# A helical minibinder against a HicA family toxin

A lone tyrosine sits on a helix of the target, in a site that also takes in a loop and neighbouring strands. The target is a type II toxin-antitoxin system HicA family toxin from a Dehalococcoidia bacterium.

Target sequence: MNENRRLRVPNSKLLARLKNSQRNVSYRELRSLLESYGFVLSRSRGSHRVFGYPGSPIKLTVVESDEVRPVYVRTAIQKIEEAVSLR

The starting minibinder has 71 residues: NKKKKKEKILDKIIEADDLASYLDDDSADEFFEKIAAVADKFFDDEEVDEEEAEEVEEELEEIIEEIKKAL

Predicted starting complex, target first:
């Protein structure tokens, strides 16, 4: 059995890494982190992506780019921690 | 105990995003775009001077007030 093939397992190692450095983060990496914590992409328009945490008012916006601005990485970390505290 | 200007601004961005998320999808998207534009100014950033930080905080406060009126 190959457990590392499971999707939507919280990626706590990636979260810890991003807490240490919010630079050099791709949108794909940030999206993967959010999805691993149960966030769902709910809206896209242009470069704007809205992620929500189902069953809660928790949402965030990310502007997609090759390197995501650190402010959006910091916001994602904060929203993930809020979502975790609900569980 | 001293909060960095950057940390305070991030807290306001998070607050604004959270409040906007209660609006209908079209209104929320407009506010998310406004908030992102302000975030872009803030993140230029390694050298955000004091005047720029004050302007960003004021813009975020105005956006938050607009969101509250729309709720």
């Amino acid at each position: 059995m190959n457990e590392n093939r499971r999707l939507r397992v919280p990626n706590s190692k990636l979260l810890a890494r991003l807490k240490n450095s919010q630079r050099n983060v791709s949108y794909r990496e940030l999206r993967s982190l959010l999805e691993s914590y149960g966030f769902v992409l709910s809206r896209s328009r242009g470069s704007h992506r809205v992620f929500g945490y189902p069953g809660s008012p928790i949402k965030l916006t990310v502007v997609e780019s090759d390197e995501v601005r650190p402010v959006y990485v910091r916001t994602a970390i904060q929203k993930i921690e809020e979502a975790v505290s609900l569980r | 105990n001293k909060k960095k200007k950057k940390e305070k601004i991030l807290d306001k961005i998070i607050e604004a995003d959270d409040l906007a998320s209660y609006l209908d999808d079209d209104s929320a998207d407009e506010f998310f775009e406004k908030i992102a534009a302000v975030a872009d100014k803030f993140f230029d950033d390694e050298e955000v001077d004091e005047e720029e930080a004050e302007e960003v905080e004021e813009e975020l406060e105005e956006i938050i007030e607009e969101i509250k009126k729309a709720l």

All structures and effects on binding described here are computed predictions, not laboratory measurements. Each design is made from the best design so far and compared with it, and its mutations carry forward only if it ranks better. The starting binder has no reliable placement on the target.

## The target helix and the adjoining loop

The first design combines D17F and A37D and ranks better, so both are kept. The binder now takes up a defined position. Phe17, on its first helix, rests against target Val71, Tyr72 and Thr75, while Asp37, on its second, forms a salt bridge with target Arg69. A phenyl ring suits that largely nonpolar patch, and a carboxylate complements arginine, so either mutation could supply the gain.

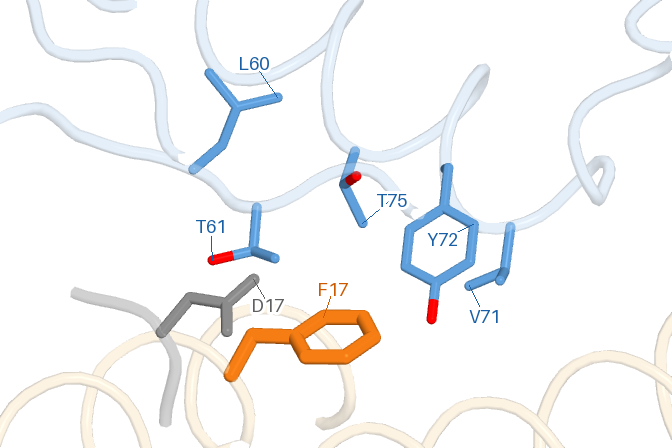
D17F beside target Val71, Tyr72 and Thr75, with the old side chain gray, the new one orange and target residues blue. In every panel, a dashed line is a polar contact in that particular model; the text follows the consensus of the predictions, so the two can differ.

With S21E, A36Y and D44Q, the design ranks far worse. Beforehand, binder Ser21 grazes target Lys59, Ala36 lies against target Arg69 with a backbone hydrogen bond, and Asp44 pairs with target Arg23. Afterwards, the binder cannot be placed reliably. Tyrosine may be too large for the alanine's space, though this design cannot separate the three effects.

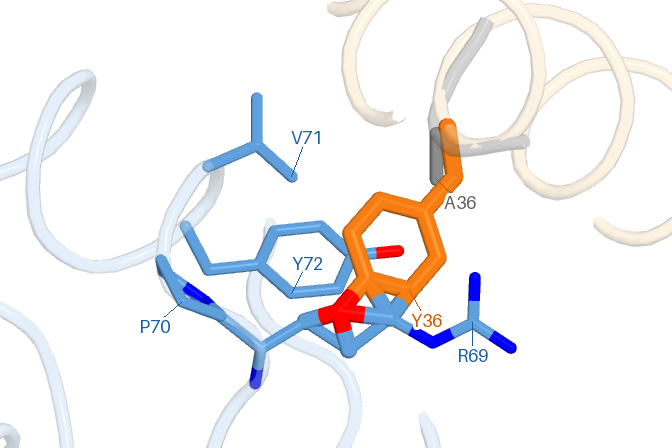
A36Y beside target Arg69, Pro70, Val71 and Tyr72.

F17Y together with F43M ranks worse. Binder Phe17 covers the patch around target Tyr72 and Phe43 leans on target Arg74, whereas the variant's position is uncertain. Burying a new hydroxyl could be costly, as could exchanging a flat ring for a flexible chain.

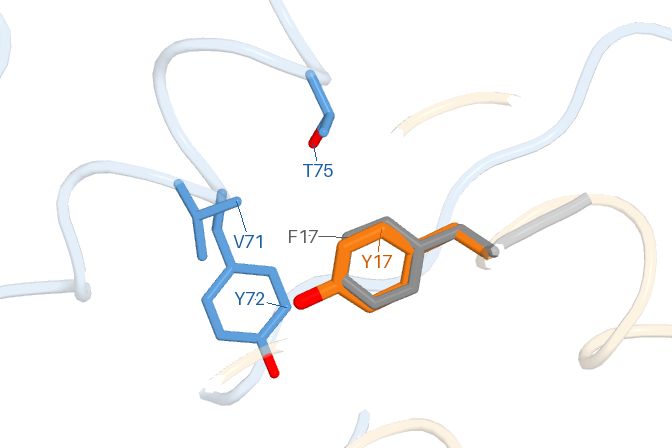
F17Y laid onto the earlier pose, near target Val71, Tyr72 and Thr75.

## Along the target's helix and strands

A design carrying I14H, D25M and F43W ranks about the same. Binder His14 keeps the isoleucine's contacts with target Thr75 and Gln78 and adds hydrogen bonds to Arg74 and Gln78. Binder Trp43 reaches beyond target Arg74 to Gln22, Pro70 and Val71. Binder Met25 still touches target Arg45 but gives up salt bridges to it and Arg43. Gains and losses may cancel.

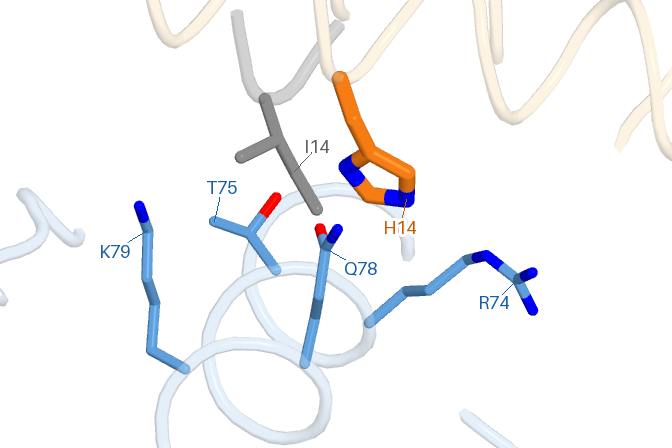
I14H among target Arg74, Thr75, Gln78 and Lys79.

Pairing D25S with D37E gives a design that ranks worse. Binder Asp25 pairs with target Arg43 and Arg45, and Asp37 with target Arg69, but their replacements leave no dependable arrangement. Serine removes a charge and glutamate moves one outward. Since the previous design loses the Asp25 charge without falling, that loss alone is an incomplete explanation.

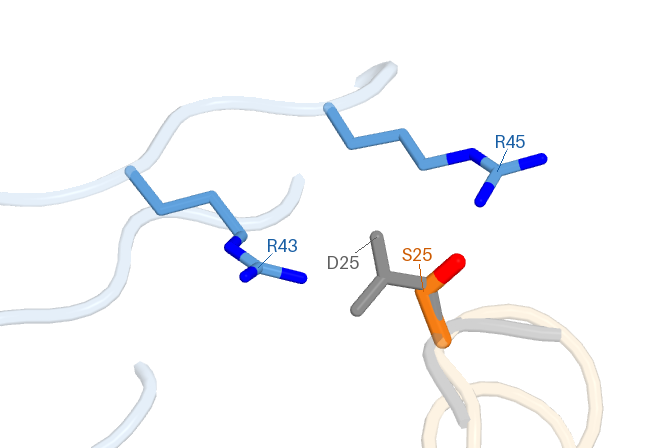
D25S superimposed on the earlier pose, with target Arg43 and Arg45.

The combination of I13R, D29E and D40Q ranks far worse. In the best design so far, binder Ile13 brushes target Val71 and Thr75, Asp29 hydrogen-bonds to target His48, and Asp40 forms a salt bridge with target Arg69. The variant finds no clear position. Adding a positive charge and removing a negative one plausibly suits this arginine-rich surface poorly.

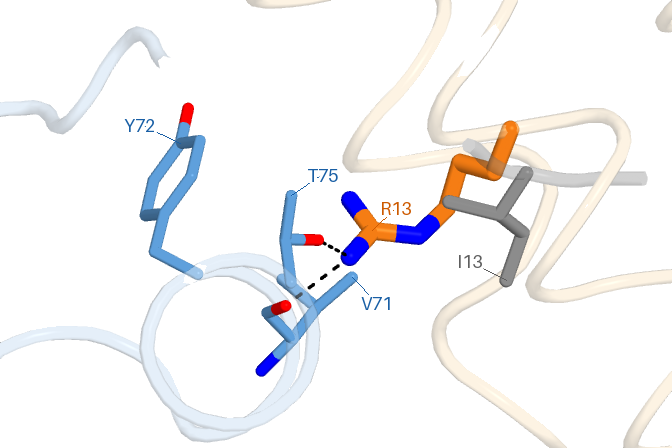
I13R near target Val71, Tyr72 and Thr75.

L10N and D26N leave the ranking essentially unchanged. Binder position 10 trades packing against target Arg74 for a hydrogen bond to Gln78, and position 26 loses its salt bridge with target Arg45. Neither original contact seems indispensable, although the new bond may compensate.

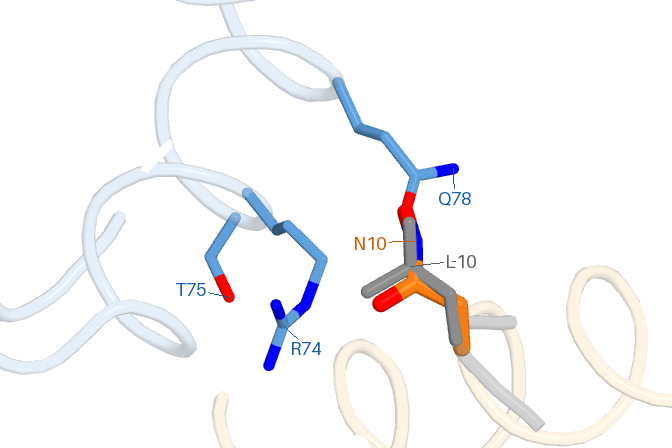
L10N beside target Arg74, Thr75 and Gln78.

On its own, D11N ranks about level with the best design so far. Neither aspartate nor asparagine at this binder position makes a lasting contact with the target, which is consistent with the result.

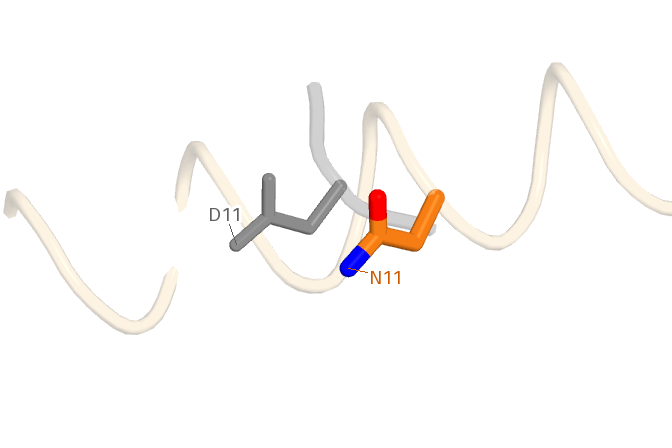
D11N, with no target residue close enough to be drawn.

## The binder's second helix and the Arg69 loop

When D40W and D44Y are introduced, the design ranks far worse. The binder's two aspartates form salt bridges with target Arg69 and Arg23, respectively, and with aromatic rings in their place the model cannot settle on a complex. Lost charge and added bulk are both possible causes.

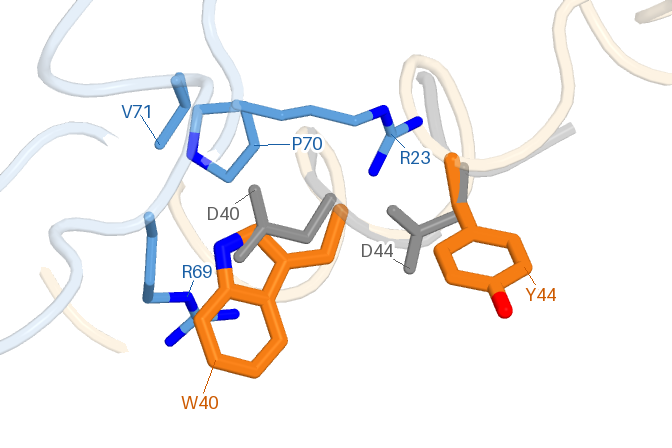
D40W and D44Y laid onto the earlier pose, with target Arg23, Arg69, Pro70 and Val71.

E33H makes little difference to the ranking. Binder Glu33 forms a salt bridge with target Arg69, which histidine only skims. The binder still has Asp37 and Asp40 to offer that arginine, so a third acid may be dispensable.

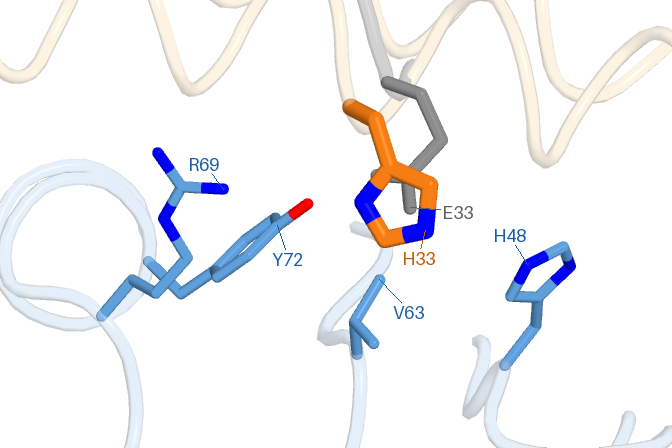
E33H among target His48, Val63, Arg69 and Tyr72.

The design with D29E and D40F ranks far worse. Binder Asp29 bonds to target His48 and Asp40 pairs with target Arg69, while the variant has no trustworthy contacts. Phenylalanine cannot replace a salt bridge, but the longer acid at position 29 may also contribute.

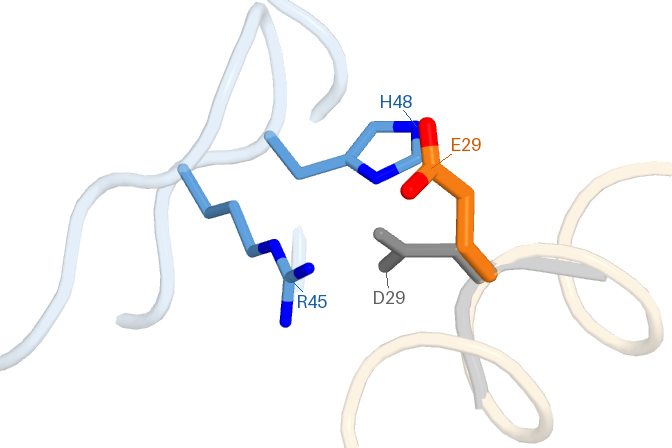
D29E superimposed on the earlier pose, near target Arg45 and His48.

E33L with D40W also ranks far worse. Both mutations remove an acidic partner of target Arg69, and the binder's placement becomes uncertain. Because histidine is tolerated at binder position 33, suspicion falls more heavily on position 40.

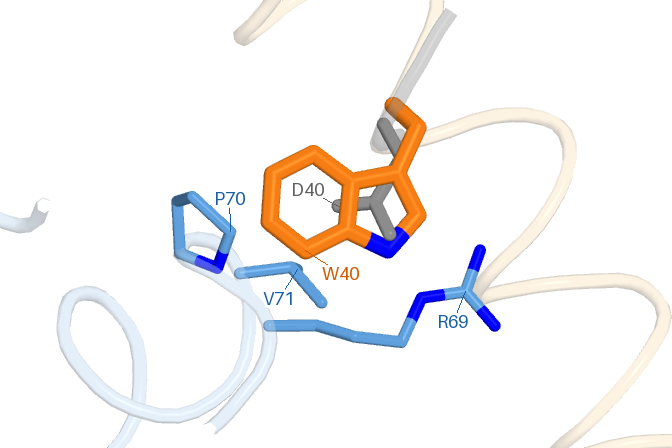
D40W laid onto the earlier pose, beside target Arg69, Pro70 and Val71.

Combining A39I with D40W yields a design that ranks far worse. Binder Ala39 sits against target Val71, beside the salt bridge from Asp40 to target Arg69, and the larger pair leaves no convincing pose. D40W recurs in these steep falls, although it is never tested alone.

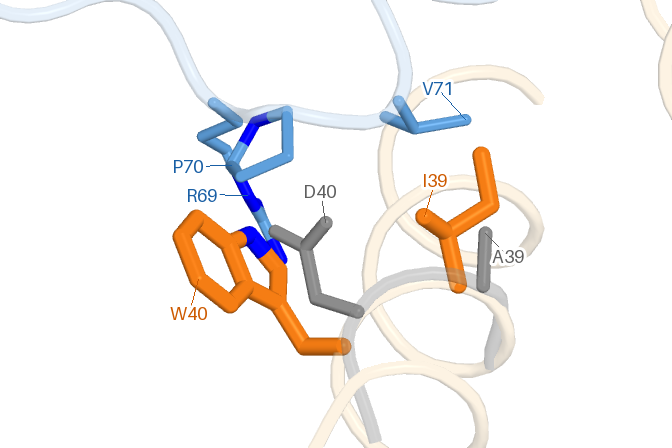
A39I and D40W overlaid on the earlier pose, with target Arg69, Pro70 and Val71.

I13L plus D40E ranks worse. Binder Ile13 only lightly contacts target Val71 and Thr75, whereas Asp40 both rests on and pairs with target Arg69. The variant preserves the charge yet has no reliable position. The acid's reach may therefore matter, though an effect of the leucine cannot be excluded.

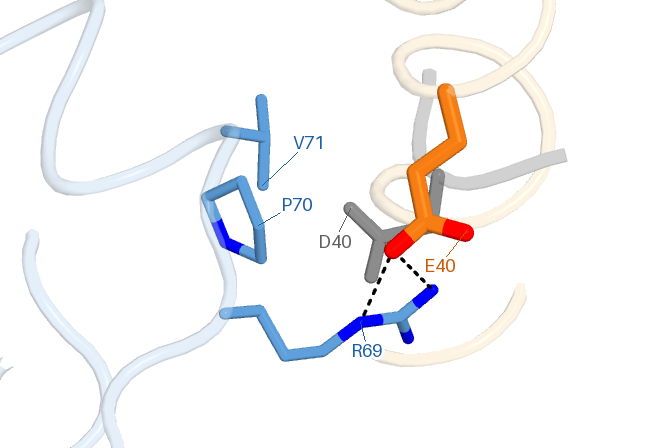
D40E beside target Arg69, Pro70 and Val71.

The single mutation A36W ranks far worse. Binder Ala36 lies close enough to target Arg69 for a backbone hydrogen bond, and with tryptophan the defined complex disappears. A large ring probably prevents this close approach, which would also fit the earlier design containing A36Y.

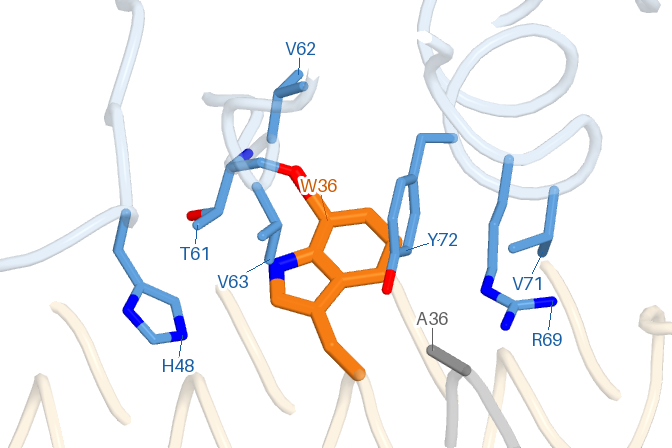
A36W among target His48, Val63, Arg69 and Tyr72.

## The target's strands and the rim of the site

With S21E alone, the design ranks far better, and the mutation is kept. Where serine merely grazes target Lys59, binder Glu21 makes a salt bridge and a backbone hydrogen bond with target Arg45, hydrogen-bonds to His48 and Thr61, and rests against Thr61. Its length and charge appear well matched to this polar, basic surface.

Other contacts shift as well. Binder Phe32 gains packing against target Tyr72, and Asp40 against target Pro70, while binder Asp25 loses its bridge to target Arg43 and Asp29 its packing against target His48. The earlier fall with S21E thus probably arises from A36Y, D44Q or both.

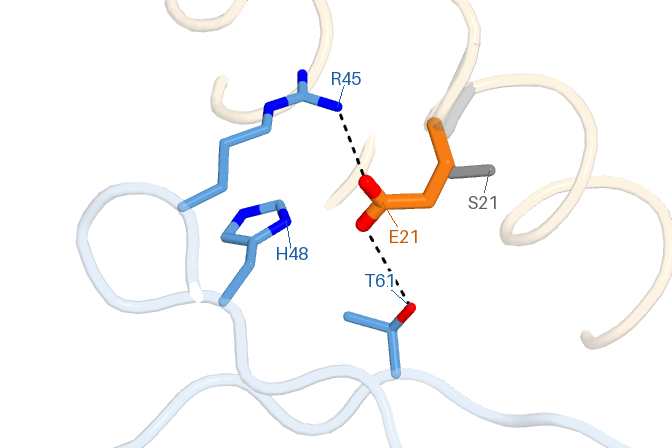
S21E with target Arg45, His48 and Thr61, the old binder laid onto the new pose.

Next come E7Q and D11N, and the design ranks better, so both carry forward. Binder Gln7 gains a hydrogen bond to target Gln78, where glutamate has no steady contact. Binder Asp11 by now bonds to that same glutamine, and asparagine only brushes it. The earlier neutral result for D11N points toward Gln7 as the cause, but position 11 has different contacts in that comparison.

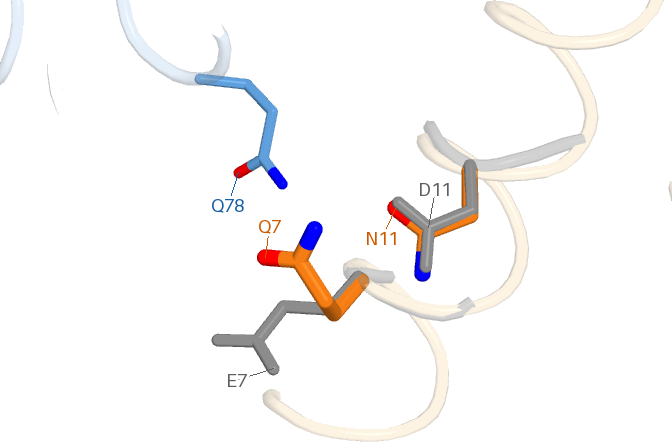
E7Q and D11N beside target Gln78.

A design with D44E, E47D and K69E ranks better, and all three are kept. Binder position 44 loses its salt bridge with target Arg23, while binder positions 47, in a loop, and 69, in the third helix, make no persistent target contact before or after. The contacts do not explain this gain.

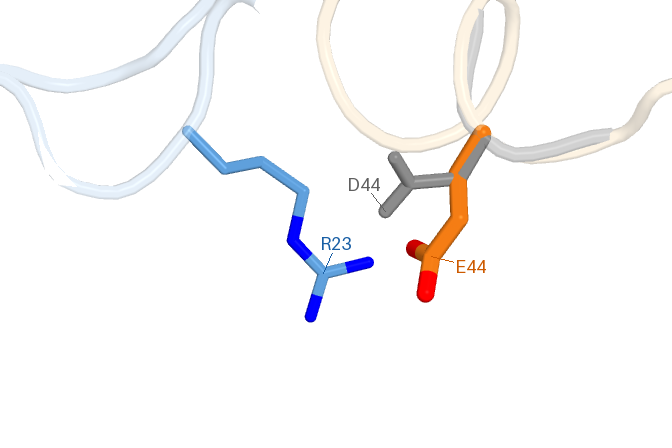
D44E near target Arg23.

## The interface as a whole

This last design is the best overall, ranking far better than the start, with a confidently predicted interface. It carries E7Q, D11N, D17F, S21E, A37D, D44E, E47D and K69E.

Final sequence: NKKKKKQKILNKIIEAFDLAEYLDDDSADEFFEKIADVADKFFEDEDVDEEEAEEVEEELEEIIEEIKEAL

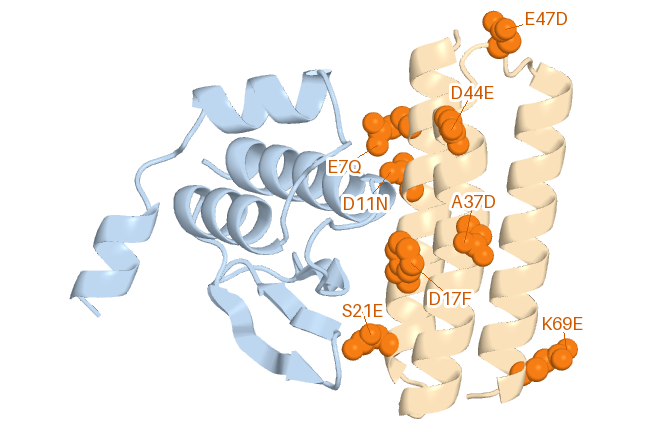
The final complex, with the target pale blue, the binder pale orange and side chains that differ from the start as orange spheres.

The predictions favor a nonpolar centre flanked by acids. Binder Phe17 covers target Val71 and Tyr72, Phe32 lies against target His48, Thr61, Val63 and Tyr72, and binder Leu10, Ile14, Ala39 and Phe43 line the target helix. At the rim, binder Gln7 and Asn11 both hydrogen-bond to target Gln78 in the final model.

On the strand side, the clearest preference is for glutamate at binder position 21, which in the final model reaches target Arg43, Arg45 and His48, supported by binder Asp25 and Asp29. Around target Arg69, the favored arrangement is a small alanine at binder position 36 with short aspartates at 37 and 40, while the acid at 33 appears optional.

The predictions disfavor bulky rings at binder position 36. On the weaker evidence of combined mutations, they also argue against replacing Asp40, even with glutamate.